The target, a HEPN domain-containing protein from an unclassified Roseateles: MPVTDKQLKRSAEGLAGEARDEAGRRSAISRVYYAAYHRCLRWERSLPAMSPARTRGGVHRQLIARLQTPDVECDSVLAERSRRLGQLLEDQFRRRVDADYHLQASLSASELDDQLSAAREVFEKCAAPNT

The starting binder, a 114-residue nanobody: QVQLVESGGGLVQAGGSLRLSCAASGSISNAMTAGWYRQAPGKQRELVAAITPFGFTEYADSVKGRFTLSRDNAKNTVYLQMNSLKPEDTAVYYCNVERERQYWGQGTQVTVSS

Structure prediction before any mutation:
Amino acid sequence: MPVTDKQLKRSAEGLAGEARDEAGRRSAISRVYYAAYHRCLRWERSLPAMSPARTRGGVHRQLIARLQTPDVECDSVLAERSRRLGQLLEDQFRRRVDADYHLQASLSASELDDQLSAAREVFEKCAAPNT
Amino acid sequence: QVQLVESGGGLVQAGGSLRLSCAASGSISNAMTAGWYRQAPGKQRELVAAITPFGFTEYADSVKGRFTLSRDNAKNTVYLQMNSLKPEDTAVYYCNVERERQYWGQGTQVTVSS
């Protein structure tokens, strides 16, 4: 893999710091989401069992659904962390969809800050010890 | 709206190869997640392969080493190279692109005879 999720996060944070207009903020929102997505995907591989959740969506919606419905083999700490990660990723996914595709809508000034805060929590929770 | 057109399916002998193509219309870019899913009769649709904007690929365990997903950005097309085909690969194969919502093709039949 030529790039890591941590490198994606650093790159996305750089774009956010350089943003000077709404187009720049939208680009940063999108890149921040993908960093968080790939971090969650890697974290999920450390779980004792894959969530049984299924959805008709693609890989983004499937990961969110799996995180929100952790397998019964996850203890209460892992299960709660998984649900929180799923909620954070779902919120970021919706902001990414707005940023990438809802060009007629105006994004609020806080959307980028909220996206960055959510991704920071994703990375912190994914790095936390499992015991 | 995005329309997805799959091609390249058909009947092939076990051990053979096929290349599936998914051509997209409309406003699609290499920044989108795209992939292939399959559904055999009586089974749920399952992921075969997906690619995200930074070139990350995901494969089902059952196809790793045999199938290769690629993207031609100039043609707005996603390919699935399927080698060493097995009867268990028999299914309808669906292209998927995620933009503001999920877009699916109509599917292309792949039949692998023993």

The site combines a helical surface, including target Y34, Y37, H38 and Y101, with a stretch where the loop at target G57 and G58 enters a helix at V59 and H60. The nanobody meets it with all three CDRs and some framework. Numbering is sequential along each chain and follows no antibody scheme. All structures and outcomes here are computed, not measured in an assay.

## Mutant 1: T52D/Q102D

Against the starting design, T52D/Q102D is predicted to bind far better. In CDR2, D52 keeps the hydrogen bond to target H38 and now packs against target Y34. In CDR3, D102 retains the contacts with target G57 and G58 and adds a salt bridge to target R61. Either carboxylate could account for the gain. This becomes the working design.

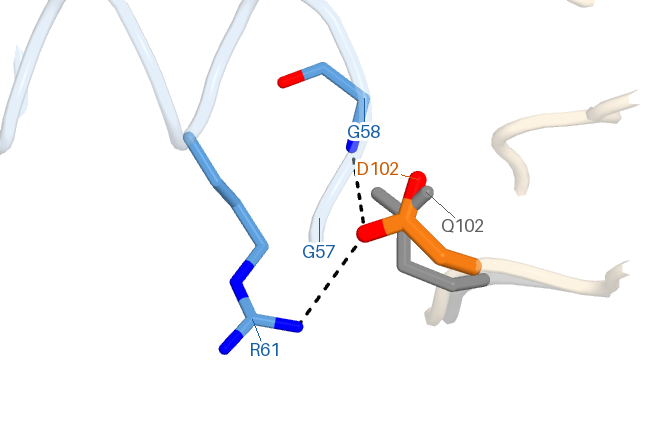
Q102D beside target G57, G58 and R61, with the old side chain gray, the new one orange and target residues blue. Throughout, dashed lines are the polar contacts of just the one model drawn; the discussion ignores those that don't recur across predictions.

## Mutant 2: P53R/E100T

The P53R/E100T mutant binds far worse in the prediction. Binder P53 normally rests on target Y34, and binder E100 on target Y101. Losing proline's rigidity may unsettle CDR2, but the mutant cannot be placed reliably, so no new contacts test that idea.

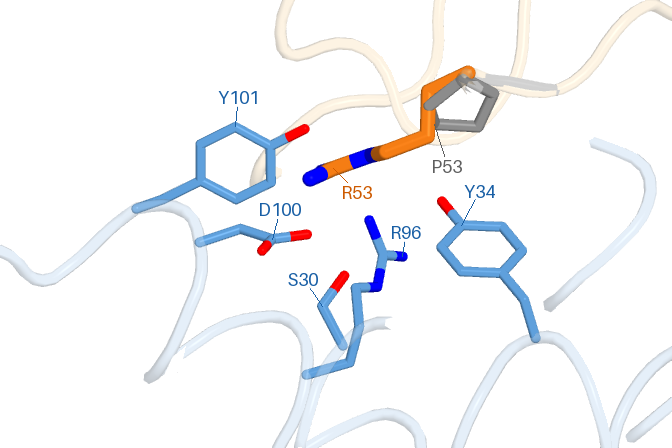
P53R laid onto the earlier design's pose, near target Y34, R96, D100 and Y101.

## Mutant 3: F54Y/D102N

As a variant of the working design, F54Y/D102N is expected to bind about equally well. In CDR2, Y54 keeps phenylalanine's packing against target R31 and Y34 and also reaches target L8. Binder N102 holds the glycine loop but loses the salt bridge. Either that bridge matters little or the tyrosine compensates. Neither substitution is carried forward.

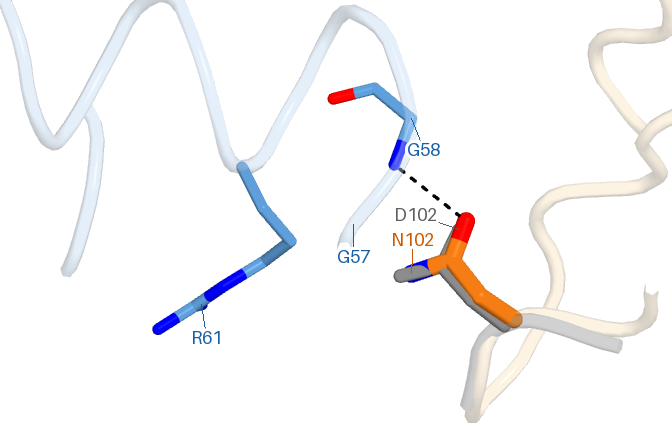
D102N beside target G57, G58 and R61.

## Mutant 4: A50K/D102E

With A50K/D102E, predicted binding gets far worse, and no dependable arrangement emerges. Binder A50 in CDR2 sits against target V59, where a long, charged lysine probably fits poorly. Binder E102 keeps the charge, but its extra length could also disturb the contact with the target loop.

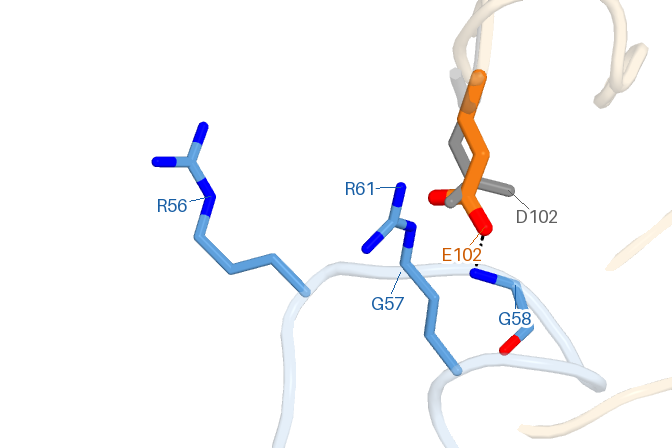
D102E beside target R56, G57, G58 and R61.

## Mutant 5: F56I/E58Q

Compared with the working design, F56I/E58Q is computed to bind better. In CDR2, I56 still touches target V3 and H38 but leaves target L8, which binder F54 picks up. Binder Q58 keeps the hydrogen bond to target Y37 and the packing against target L41, while losing target V59.

The hydrogen bond evidently needs no charge, but the contacts do not clearly explain the gain: binder A31 also loses a backbone hydrogen bond to target Y101, and binder K64 comes near the like-charged target R45. Both substitutions join the working design.

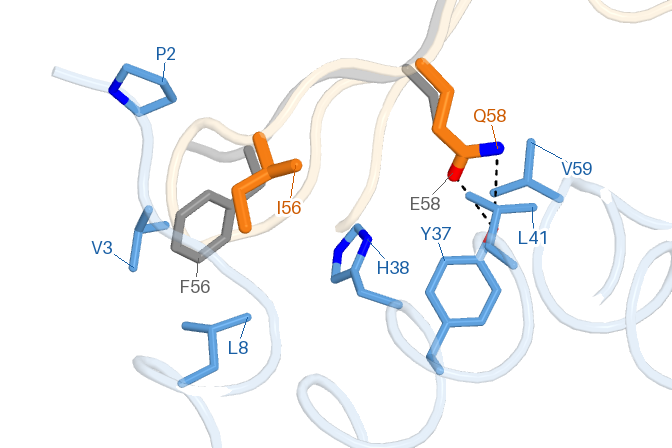
F56I/E58Q among target V3, L8, Y37, H38, L41 and V59.

## Mutant 6: N30Q/R99E

The N30Q/R99E mutant is predicted to bind worse. Binder position 30 in CDR1 makes no lasting contact with either side chain, while position 99 in CDR3 stays against target Y101. Some contacts appear elsewhere, but framework Y37 loses its packing against target V59. The charge reversal is the likelier cause, since arginine generally suits an aromatic face better than glutamate does.

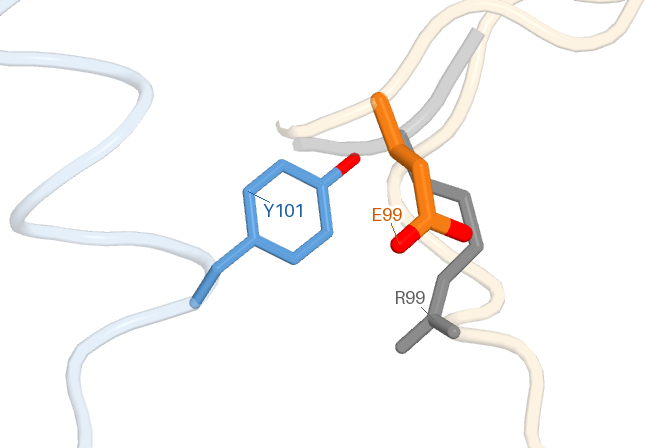
R99E beside target Y101.

## Mutant 7: S29R/R99E

Built on the working design, S29R/R99E is a weaker binder in the model. Binder S29 has no steady partner, and R29 only grazes target Y101. Binder E99 again lies against that tyrosine, and framework Y37 again loses its packing with target V59. The repetition points toward R99E without isolating it.

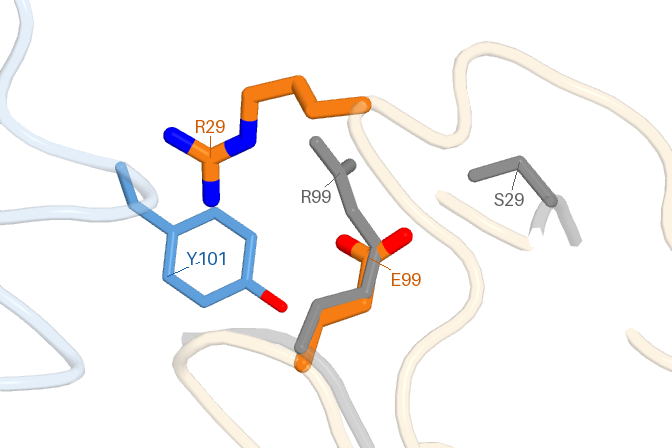
S29R/R99E around target Y101.

## Mutant 8: D52P/E98Y

For D52P/E98Y, computed binding falls sharply, and the complex has no trustworthy pose. Proline cannot supply the side-chain hydrogen bond between binder D52 and target H38. In CDR3, tyrosine may be too bulky where E98 meets target H60. Either could be responsible.

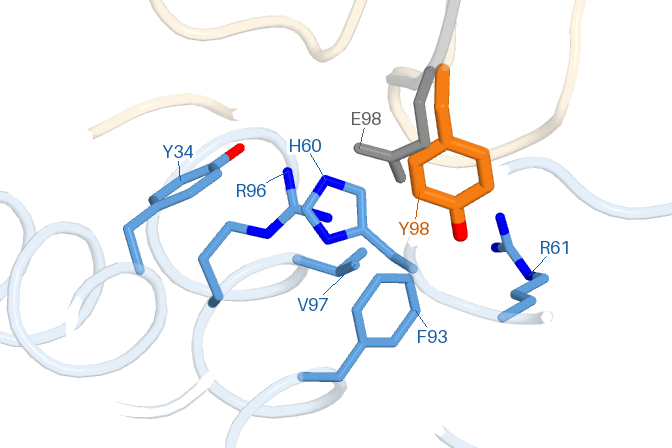
E98Y laid onto the earlier design's pose, near target H60, R61, F93 and R96.

## Mutant 9: A31R/E98D

Against the working design, A31R/E98D is predicted to bind far worse. Binder A31 in CDR1 only brushes target Y34 and Y101, and arginine brings bulk and charge there. Binder D98 stays acidic but may fall short of target H60. Without a reliable placement, both explanations remain guesses.

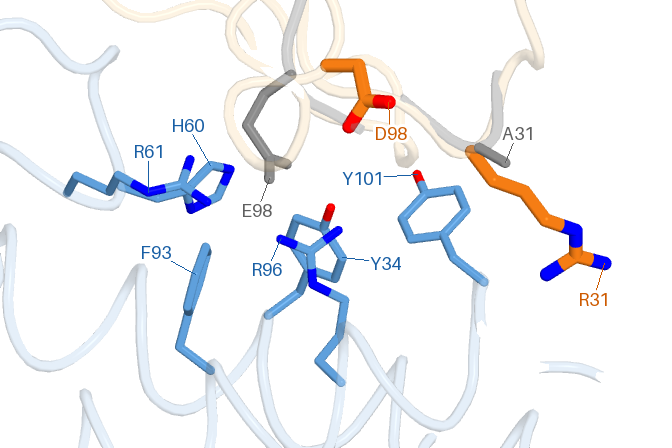
A31R/E98D laid onto the earlier design's pose, near target Y34, H60, R96 and Y101.

## Mutant 10: T33L/D102H

The T33L/D102H mutant is expected to bind far worse, and its position on the target is uncertain. In CDR1, T33 packs against and hydrogen bonds to target H60, whereas leucine is larger and has no hydroxyl. Binder H102 also gives up the negative charge facing target R61. Since mutant 3 tolerates that loss, suspicion falls on the leucine or on histidine's bulk.

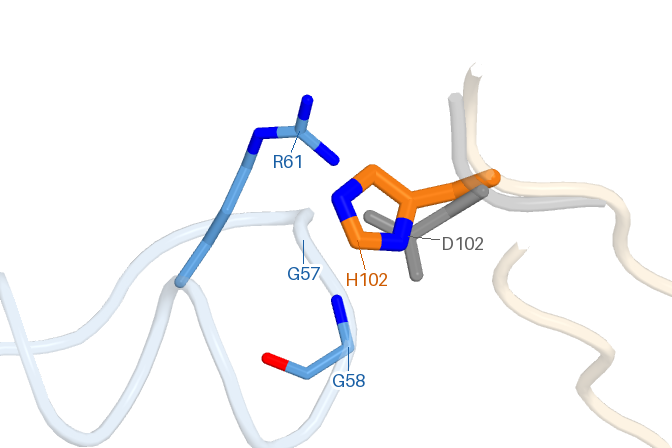
D102H beside target G57, G58 and R61.

## Mutant 11: Q58E/R99E

As a variant of the working design, Q58E/R99E is a far weaker predicted binder. Binder E58 keeps the hydrogen bond to target Y37 but no longer packs against it, and binder F54 loses target L8. Binder E99 remains on target Y101. The drop exceeds those of the other R99E mutants, suggesting that neutral glutamine suits binder position 58 better than glutamate.

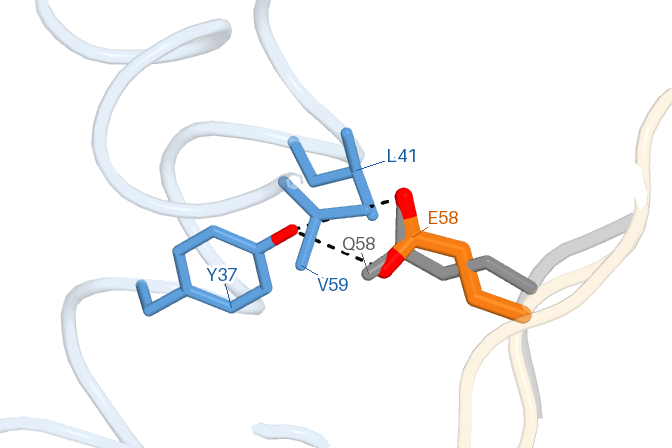
Q58E beside target Y37, L41 and V59.

## Mutant 12: T33H/R99I

With T33H/R99I, modelled binding gets far worse. Binder H33 touches target V59 and H60 but lacks threonine's hydrogen bond, and framework Y37 loses its packing against target G58 and V59. The larger ring may be wedging this region apart. Binder I99 still meets target Y101, though losing the positive charge may add to the cost.

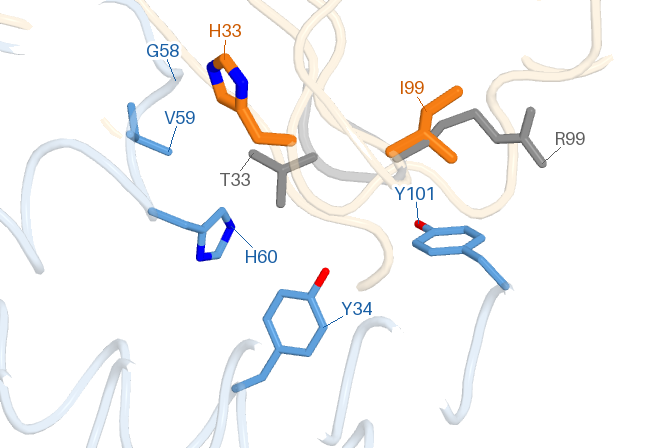
T33H/R99I near target Y34, G58, V59, H60 and Y101.

## Mutant 13: A31I/M32A

Relative to the working design, A31I/M32A is predicted to bind better. Where alanine makes only glancing contact, binder I31 packs against target D100 and Y101, and its backbone hydrogen bonds to target Y34 and Y101. Binder position 32 skims target Y101 both before and after. Isoleucine plausibly seats CDR1 more firmly, although its smaller neighbor may help. Both substitutions enter the working design.

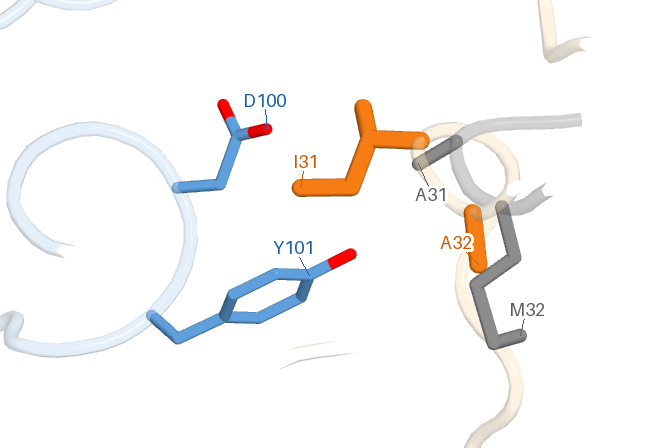
A31I/M32A beside target D100 and Y101.

## Mutant 14: D52N/Q58F

The D52N/Q58F mutant is computed to bind far worse. Binder N52 keeps the hydrogen bond to target H38 but leaves target Y34. Binder F58 packs against target Y37, H38 and L41, yet loses glutamine's hydrogen bond. Binder Q44, A50 and W104 also lose packing against target R54, V59 and G57, respectively, which suggests a wider shift in the fit.

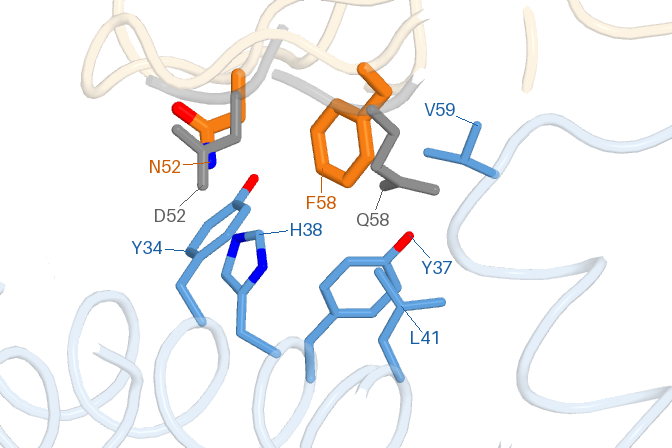
D52N/Q58F among target Y34, Y37, H38, L41 and V59.

## Mutant 15: P53Y/E98Q

Made from the working design, P53Y/E98Q is a much weaker binder by prediction. Binder Y53 stays on target Y34 and adds a hydrogen bond to target R31. In the working design, binder E98 hydrogen bonds to the backbone of target V59 and H60, whereas Q98 only packs against target H60 and F93. A carboxylate suits the exposed amides at the start of a helix, so its loss is a plausible cause, as is removing the proline.

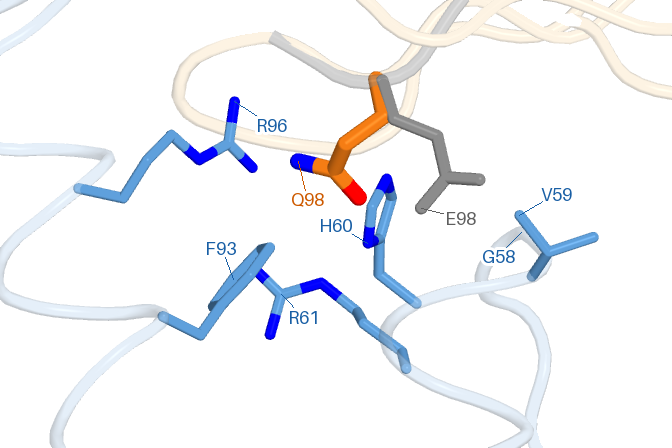
E98Q near target G58, V59, H60 and F93.

## Mutant 16: Q58F/E98H

For Q58F/E98H, expected binding drops steeply, with no credible pose to inspect. Both substitutions put rings in place of flexible polar side chains. They probably sacrifice the hydrogen bonds from binder Q58 to target Y37 and from binder E98 to the target backbone.

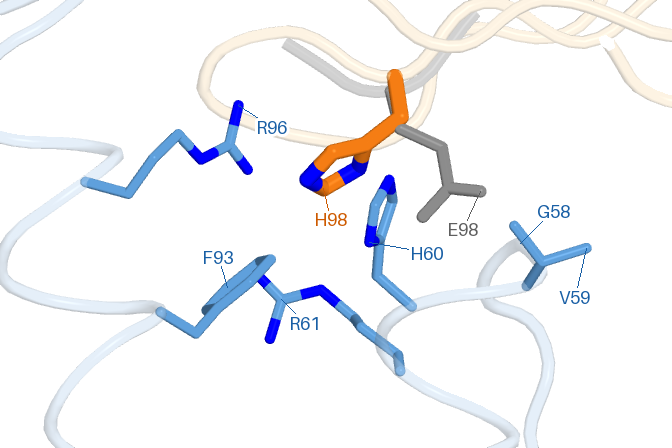
E98H near target G58, V59, H60 and R61.

## The resulting design

The best design overall carries A31I/M32A/T52D/F56I/E58Q/Q102D. It is predicted to bind far better than the start, with a confidently modelled interface.

Its sequence: QVQLVESGGGLVQAGGSLRLSCAASGSISNIATAGWYRQAPGKQRELVAAIDPFGITQYADSVKGRFTLSRDNAKNTVYLQMNSLKPEDTAVYYCNVERERDYWGQGTQVTVSS

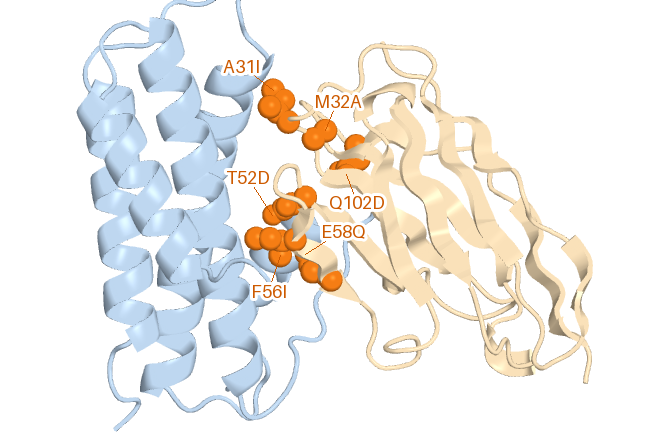
The whole final complex, with the target pale blue, the binder pale orange and side chains that differ from the start as orange spheres.

The predictions favor closely fitted polar groups around target G57 to R61: a small hydroxyl at binder 33, glutamate at 98 and aspartate at 102, where asparagine is tolerated alongside F54Y. Binder Y37, L47 and a small A50 enclose target V59.

On the helical surface, they favor binder D52 against target H38, binder P53 and an aromatic 54 over target Y34, a hydrophobic residue at binder 56, and a neutral amide at binder 58 for target Y37. Target Y101 appears best served by binder I31, with A32 beside it, and by binder R99.

Because every mutant pairs two substitutions, these preferences are inferences. The predictions argue against enlarging binder 33 or 50, replacing P53 or E98, putting phenylalanine at 58, or making 99 acidic.